The target is a DUF937 domain-containing protein from Deinococcus.

Target sequence: MGLLDSLGQLLGNNSNILRILFMLLQQSGGLENLLSKLQRGNESTRHAVGSWVNTGPNAQISVPELESALGPETIDKVSGQTGMDRNELLTLVAQNLPQFIDQLTPDGSVNHNTHALVTQAQEKLDVPRL

Starting antibody Fv, with heavy (HC) and light (LC) chains each numbered sequentially: VH: QVQLVQSGAEVKKPGSSVKVSCKASGGTFSRYALSWVRQAPGQGLEWMGGISLILGRTNYAQKFQGRVTITADESTSTAYMELSSLRSEDTAVYYCARPSEPYYSRGFIWGQGTMVTVSS VL: DIQMTQSPSTLSASVGDRVTITCRASRDISSYLAWYQQKPGKAPKLLIYLASRLQSGVPSRFSGSGSGTEFTLTISSLQPDDFATYYCQQTYSPSLITFGGGTKVEIK

This is the structural model for those sequences.
């Protein structure tokens, strides 16, 4: 089962949610950079990120924690591309980011296979480039 | 450079509809949110609604809800705004506009405007 | 809704004058505000974004300031090309875009 199919099943086969998540990944400079931004957040945020990458239950992230970790420029870019209000965008991302990261790190790590799969998924979803 | 080129001026009777087009020229169609804004003679700017091409969703200002329909055709790089049940108060210049960059906070670039005159 | 109130509605000034235009938001919009210049028969032209950042190609006599609910556009020394109408726009909420009512700057 391919990465896009697995994510589709987990996110209710909503391609717009997937487009938004991959756009966020792209605007953050890739998965490793996104995780690094989140890891510089508060203790609760770092715990949540650890739970997404490691096996086991995923902890949630709050909208304020997510906003603080991502920063205003990343959020503004995706808001401008989608036409979504900042809070609507952050709410959707907070709800879906744990499962998204979990699926991208199935063995608890980021590796070159992860990068190849992400590139393929972004192409199939026709994620805008910047 | 992306330019937004709109259809020509129109004269319409009350009760009819108008459909204004906005084509991205210069080689690329914006894949980002696009808005329609109107300006009655001597009046200010009034946002009517917008479309997210990536999400395929529309938002409309409450004043125009039920009368305005915004659509887009990616194959021709063209967006459309249709306003129905026209009244004389709908006489205005209609602009399309989109973010100058993918950042909403960076403001808009604008089409040249389309004059729509509603008179008996 | 974020209502934008712009003042004055009309302003008479001479070349060389310092001109100040005020925009008030009905709620805190941080620095998410843009300023436009519009001349008769033409589309609006972006001058300033994020309250204080000058758009490329705009003369340095234009400046913006403010945050939260109070914002100003200043033209330090009015030039003949600056007689126009000016609009503010909140860039906080893309789902409900609102503009100020405009300020017409006329020759005295």
């Amino acid at each position: 089962m391919g990465l896009l199919d697995s994510l589709g099943q987990l996110l209710g086969n909503n391609s717009n949610i997937l487009r938004i998540l991959f756009m966020l990944l792209q605007q953050s400079g890739g998965l490793e950079n996104l995780l690094s931004k989140l890891q510089r957040g508060n203790e609760s945020t770092r715990h949540a990120v650890g739970s997404w990458v490691n096996t086991g239950p995923n902890a949630q992230i709050s909208v304020p924690e997510l906003e603080s970790a991502l920063g205003p420029e990343t959020i503004d870019k995706v808001s401008g591309q989608t036409g979504m209000d900042r809070n609507e965008l952050l709410t959707l991302v907070a709800q879906n980011l744990p499962q998204f990261i979990d699926q991208l790190t199935p063995d608890g790590s980021v590796n070159h296979n992860t990068h190849a799969l992400v590139t393929q998924a972004q192409e199939k979803l026709d994620v805008p480039r910047l | 450079q992306v330019q937004l080129v709109q259809s020509g001026a129109e004269v319409k009777k009350p009760g009819s509809s108008v459909k204004v087009s906005c084509k991205a020229s210069g080689g690329t169609f914006s894949r980002y949110a696009l808005s329609w804004v109107r300006q009655a003679p001597g009046q200010g700017l009034e946002w009517m609604g917008g479309i997210s091409l990536i999400l395929g969703r529309t938002n409309y200002a409450q004043k125009f809800q039920g009368r305005v329909t915004i659509t887009a055709d990616e194959s021709t790089s063209t967006a459309y705004m249709e306003l129905s049940s026209l009244r004389s108060e709908d006489t205005a210049v209609y602009y399309c506009a989109r973010p100058s960059e993918p950042y909403y906070s960076r403001g808009f670039i604008w089409g040249q405007g389309t004059m729509v005159t509603v008179s008996s | 809704d974020i209502q934008m109130t712009q003042s004055p509605s009309t302003l008479s000034a001479s070349v060389g004058d310092r001109v100040t235009i005020t925009c008030r938001a009905s709620r805190d919009i941080s620095s998410y505000l843009a300023w436009y210049q519009q001349k008769p028969g033409k589309a609006p032209k972006l001058l300033i974004y994020l309250a204080s950042r000058l758009q490329s190609g705009v003369p340095s006599r234009f400046s913006g300031s403010g945050s939260g609910t109070e914002f100003t556009l200043t033209i330090s020394s009015l030039q003949p090309d600056d007689f126009a109408t000016y609009y503010c726009q909140q860039t906080y909420s893309p789902s409900l875009i609102t503009f100020g009512g405009g300020t017409k700057v006329e020759i005295k």

Every structure and binding effect here is a computed prediction, not a measurement.

## Round 1: HC A33E/L55P

Problem: What is the expected binding outcome of HC A33E/L55P?

Solution: Likely far worse than the start. In CDR-H2, HC Leu55 rests against target Asn16, Ile20, Thr82 and Met84, and its backbone hydrogen-bonds to Asn16. HC Ala33 only grazes the target near Gly80. Proline may distort the loop and glutamate may bury a charge, but the variant cannot be placed reliably and neither change can be singled out.

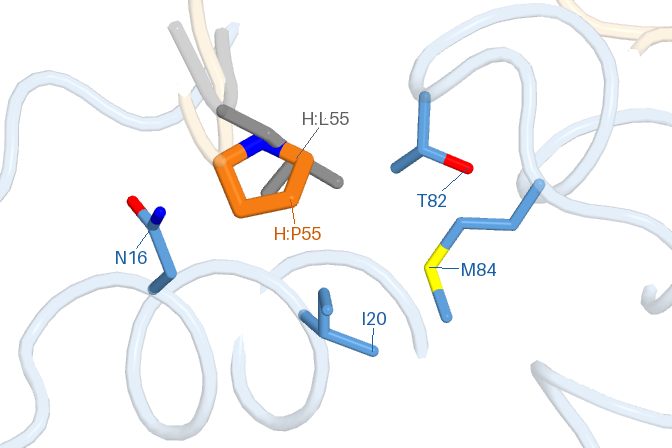
HC L55P is overlaid on the earlier pose, old side chain gray and new orange, with target Asn16, Ile20, Thr82 and Met84 in blue. Here and below, any dashes link polar atoms that lie close in one sampled model; the text follows the consensus of the predictions, so the two can differ.

## Round 2: HC Y32F/LC P94L

Problem: Would you expect HC Y32F/LC P94L to loosen the binder's hold?

Solution: Yes, the predicted hold loosens. HC Tyr32 leans on target Gln81, while LC Pro94 in CDR-L3 meets the target's Gly83–Asp85 loop. Losing either the tyrosine hydroxyl or proline's rigidity could matter, though the new contacts are uncertain.

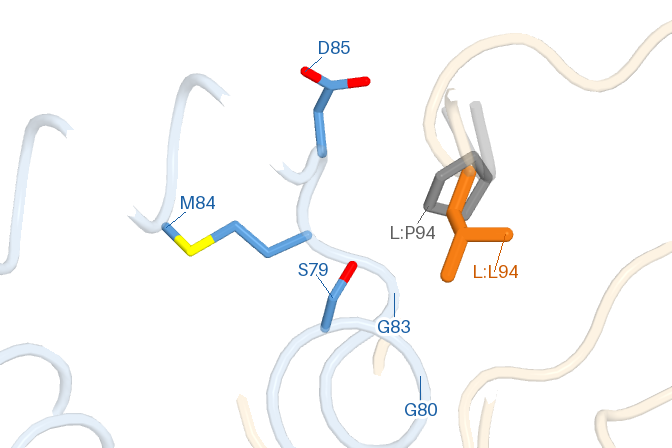
LC P94L is shown with target Gly83, Met84 and Asp85.

## Round 3: LC S95T

Problem: How does LC S95T affect recognition of the target?

Solution: Predicted recognition suffers. LC Ser95 hydrogen-bonds to target Asp85 through both backbone and side chain. Threonine keeps the hydroxyl, so its extra methyl may disturb the geometry, but there is no dependable structure to confirm this.

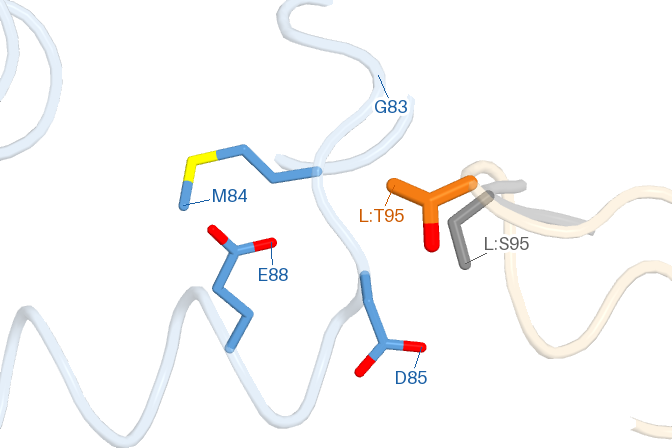
LC S95T appears beside target Met84, Asp85 and Glu88.

## Round 4: HC R57K/Y103F

Problem: How should HC R57K/Y103F compare with the starting design?

Solution: Binding is likely impaired. HC Arg57 forms a salt bridge with target Glu88, and HC Tyr103 in CDR-H3 hydrogen-bonds to target Glu73 and Lys77. Lysine keeps the charge with less reach, and phenylalanine lacks the hydroxyl. Either could be responsible, and the variant's pose is unresolved.

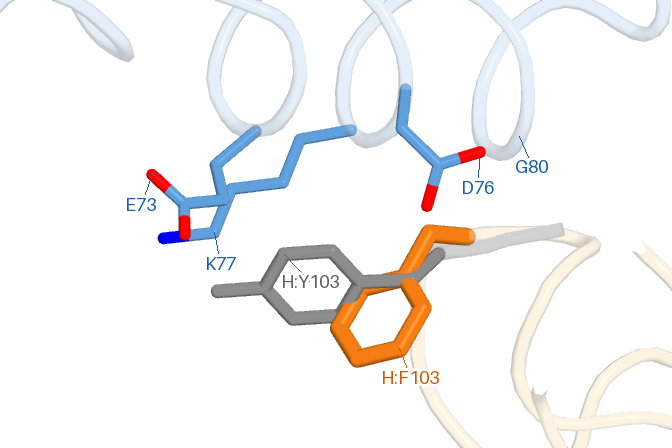
HC Y103F is drawn with target Glu73, Asp76 and Lys77.

## Round 5: HC L55H

Problem: Would HC L55H weaken the binder's grip?

Solution: Yes, the modelled grip is far weaker. No clear pose emerges, but histidine's polar ring is probably a poor substitute for leucine against hydrophobic target Ile20 and Met84.

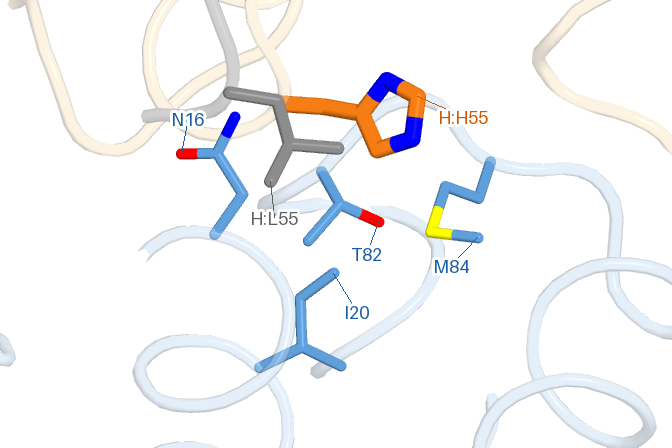
HC L55H is shown with target Asn16, Ile20, Thr82 and Met84.

## Round 6: HC N59R/LC Y32M

Problem: What does HC N59R/LC Y32M do to recognition?

Solution: Recognition is predicted to suffer. HC Asn59 just brushes target Gly83, and LC Tyr32 in CDR-L1 lies against target Arg86. The new arginine might crowd the target loop, or methionine might lack the flat face that suits Arg86. The uncertain model cannot separate these effects.

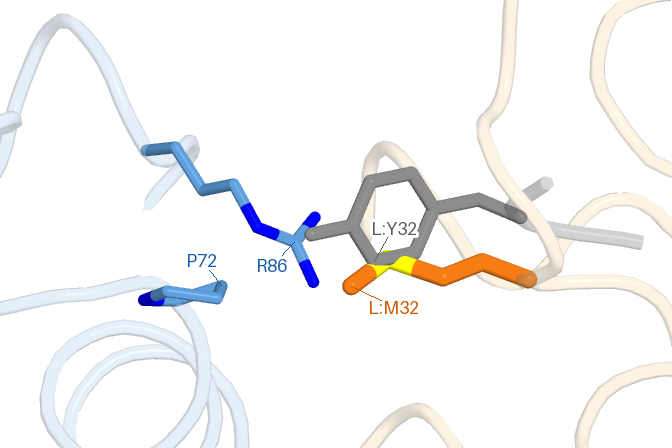
LC Y32M appears with target Pro72 and Arg86.

## Round 7: LC Y32D

Problem: What binding outcome should we expect from LC Y32D?

Solution: Likely a large loss. An acid near target Arg86 sounds attractive, yet the variant finds no convincing pose. Aspartate is short and costly to strip of water, so it probably cannot replace the ring's broad contact.

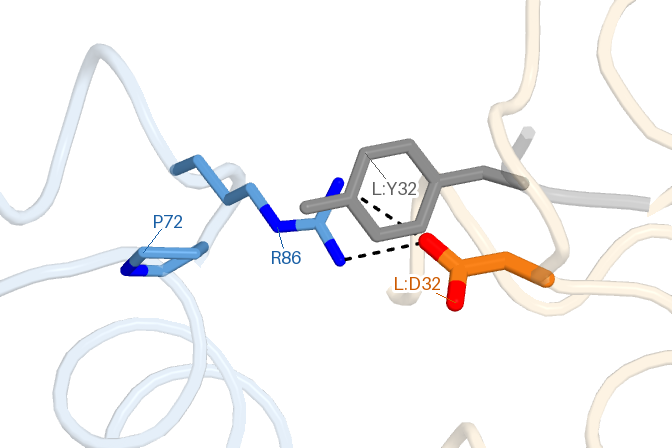
LC Y32D is drawn beside target Pro72 and Arg86.

## Round 8: HC L55G

Problem: Would you expect HC L55G to loosen the hold?

Solution: Yes, the computed hold loosens greatly. Glycine removes the side chain that covered target Ile20 and Thr82 and adds flexibility. Its placement is uncertain, but lost hydrophobic contact is a plausible cause. The start remains the best design so far.

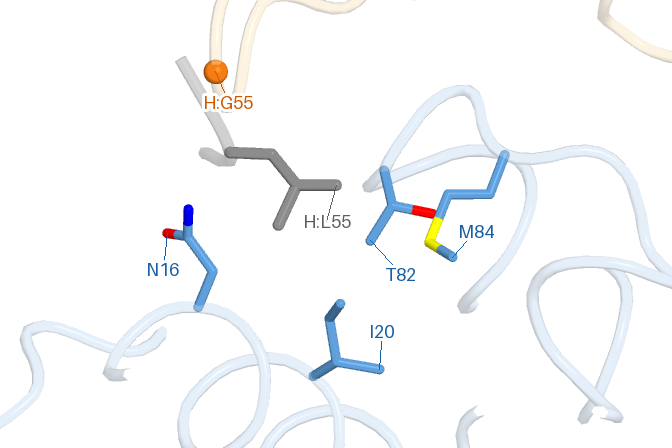
HC L55G appears with target Asn16, Ile20, Thr82 and Met84.

## Round 9: HC I54V

Problem: Can you help me understand how HC I54V affects recognition?

Solution: Predicted recognition improves, and the change is carried forward. HC Ile54 in CDR-H2 touches target Met23, Gln81 and Pro128, and valine keeps the hydrophobic Met23 and Pro128 contacts. Meanwhile, HC Ser52 gains a hydrogen bond to the target's Gln81 backbone, and HC Tyr32 loses its contact with Gln81. The smaller side chain may let the loop settle more comfortably.

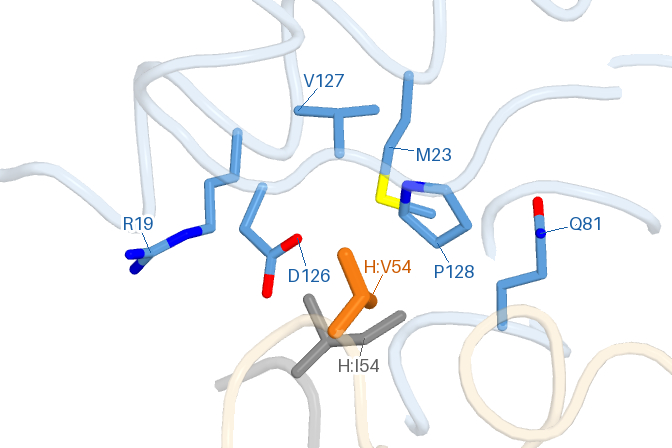
HC I54V is shown with target Met23, Gln81 and Pro128.

## Round 10: HC S52A/LC S93R

Problem: How should HC S52A/LC S93R fare against the best design so far?

Solution: Binding is likely improved, and both changes are kept. HC Ala52 gives up serine's hydrogen bonds to the target backbone at Gln81 and Thr82 but still touches Thr82. LC Arg93 replaces a hydrogen bond to target Asp85 with a salt bridge and close packing. That charge pairing could explain the gain, but neither change is tested alone.

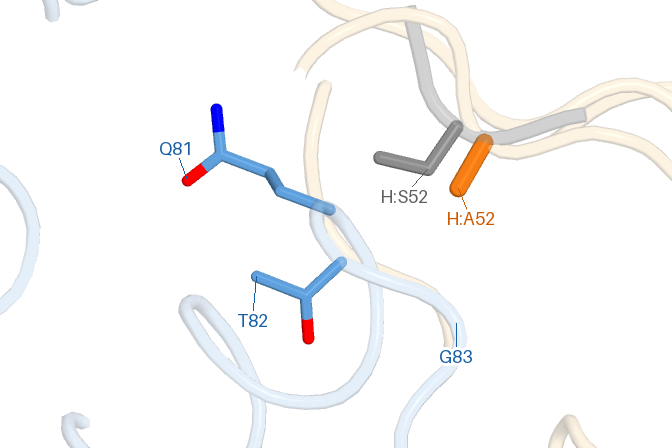
HC S52A is drawn with target Gln81, Thr82 and Gly83.

## Round 11: LC Y32F

Problem: Would LC Y32F loosen the binder's grip?

Solution: No, the predicted grip is about the same, and tyrosine stays. Both rings rest against target Asp76 and Arg86. Alongside the methionine and aspartate variants, this suggests that the ring matters more than its hydroxyl.

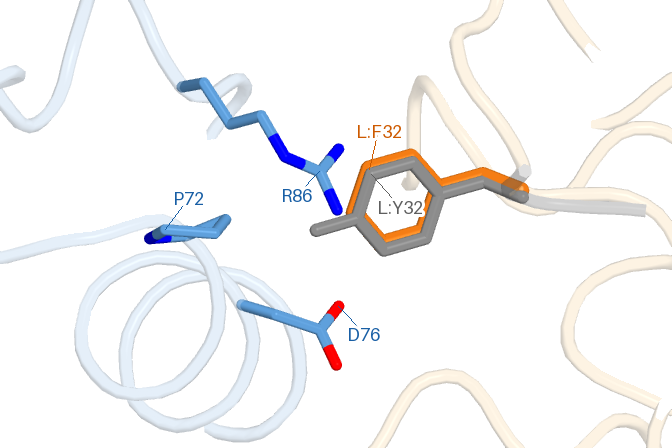
LC Y32F appears with target Pro72, Asp76 and Arg86.

## Round 12: HC L55T/LC P94E

Problem: How does recognition respond to HC L55T/LC P94E?

Solution: Predicted recognition suffers badly. Threonine offers less hydrophobic surface to target Ile20, and glutamate puts a flexible, charged side chain where proline met target Gly83 and Met84. Either could hurt, and the new contacts cannot be established.

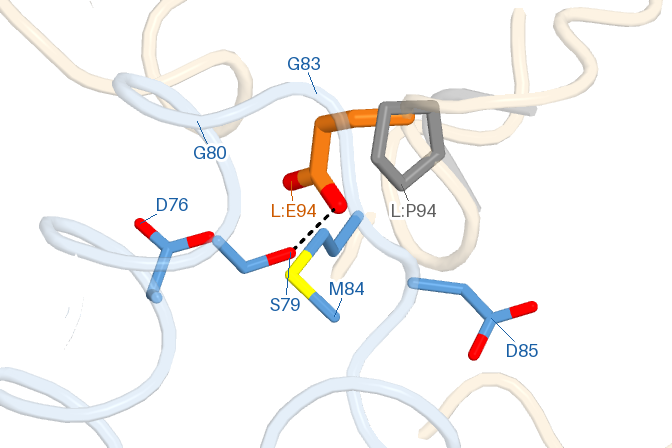
LC P94E is shown with target Asp76, Gly83, Met84 and Asp85.

## Round 13: HC S105L

Problem: What is the expected binding outcome of HC S105L?

Solution: Likely comparable to the best design so far, so serine stays. In CDR-H3, leucine trades a hydrogen bond to target Asp76 for packing against it. LC Tyr32 picks up a hydrogen bond to Asp76, and HC Leu55 reaches target Arg19, perhaps offsetting the loss.

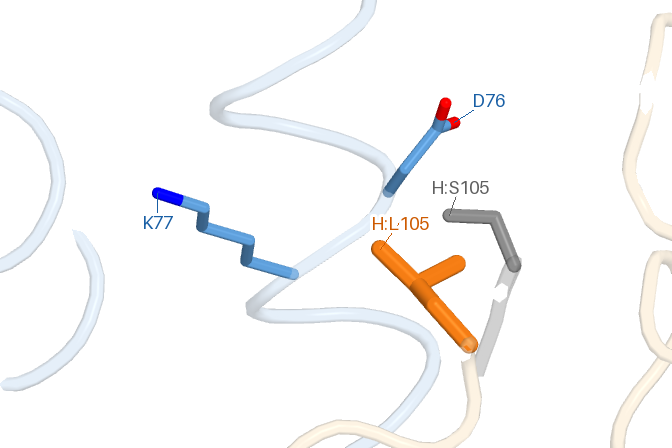
HC S105L is drawn beside target Asp76 and Lys77.

## Round 14: LC L96N

Problem: Would you expect LC L96N to loosen the hold?

Solution: No, the predicted hold tightens, and the change is kept. Neither residue at this CDR-L3 position touches the target consistently, so direct contacts do not explain it. Elsewhere, HC Leu55 gains contact with target Arg19, and HC Pro102 settles against target Gln81 with a hydrogen bond between their backbones. The effect may come from repositioning neighbouring loops.

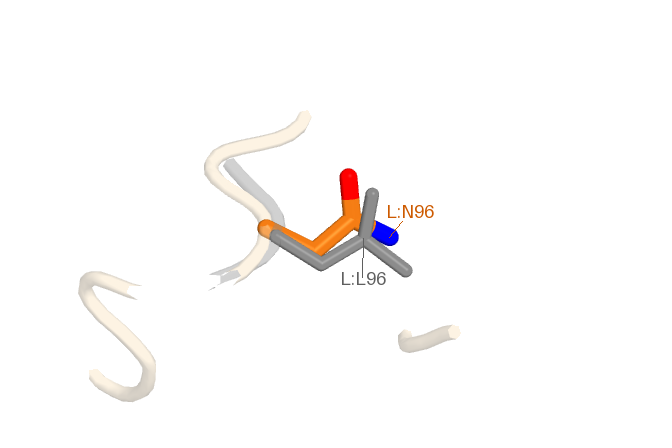
LC L96N is shown with no target residue close enough to draw.

## Round 15: HC A52Q

Problem: What effect does HC A52Q have on recognition?

Solution: Modelled recognition suffers, so alanine stays. Alanine touches only target Thr82, whereas glutamine also reaches Gln81 and Gly83 and hydrogen-bonds to the Gly80 backbone. However, HC Pro102 loses its packing against target Gln81, suggesting that the larger side chain gains contacts at a neighbour's expense.

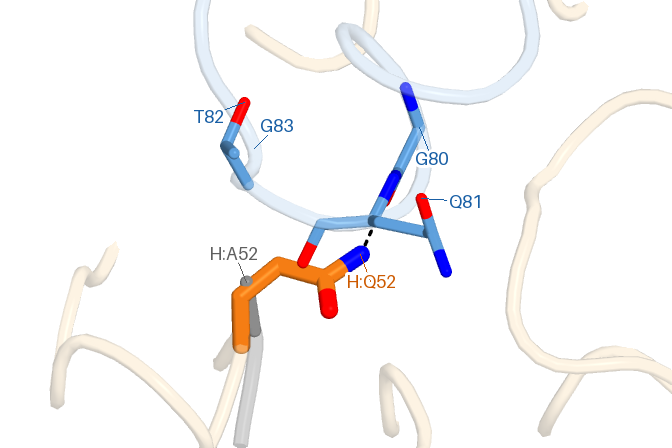
HC A52Q appears with target Gly80, Gln81, Thr82 and Gly83.

## What this target wants

The best design overall carries HC S52A/I54V and LC S93R/L96N. Its predicted binding is far better than the start's, with moderate confidence in the modelled interface.

Final sequence: VH: QVQLVQSGAEVKKPGSSVKVSCKASGGTFSRYALSWVRQAPGQGLEWMGGIALVLGRTNYAQKFQGRVTITADESTSTAYMELSSLRSEDTAVYYCARPSEPYYSRGFIWGQGTMVTVSS VL: DIQMTQSPSTLSASVGDRVTITCRASRDISSYLAWYQQKPGKAPKLLIYLASRLQSGVPSRFSGSGSGTEFTLTISSLQPDDFATYYCQQTYRPSNITFGGGTKVEIK

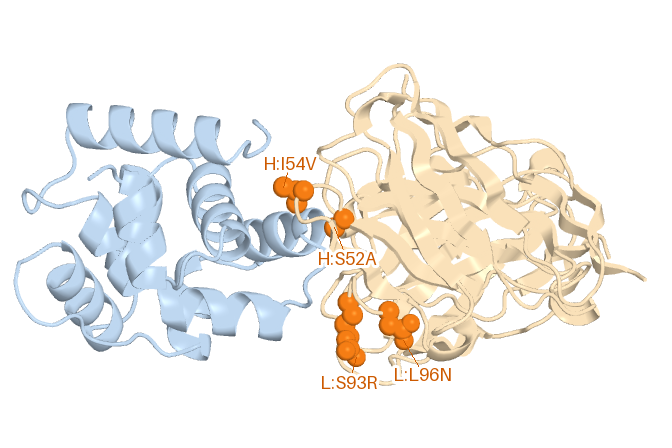
The final complex has the target in pale blue, the binder in pale orange and the changed side chains as orange spheres.

The predictions favor a hydrophobic CDR-H2 tip, with HC Leu55 against target Asn16, Arg19, Ile20 and Thr82, and compact HC Val54 against Met23 and Pro128. Nearby, they prefer a small residue at HC position 52.

On the light chain, they favor an aromatic ring at position 32 against target Asp76 and Arg86, and asparagine over leucine at position 96, apparently for indirect reasons. Target Asp85 is best served by hydrogen bonds from LC Ser95, probably helped by a salt bridge from LC Arg93. LC Pro94 against the target's Gly83–Asp85 loop, HC Arg57 opposite Glu88 and HC Tyr103 against Lys77 also look worth keeping, although, like LC position 93, these are tested only in paired changes.

Above all, the predictions favor avoiding polar residues, glycine and probably proline at HC position 55, aspartate at LC position 32, and extra bulk at HC position 52 or LC position 95.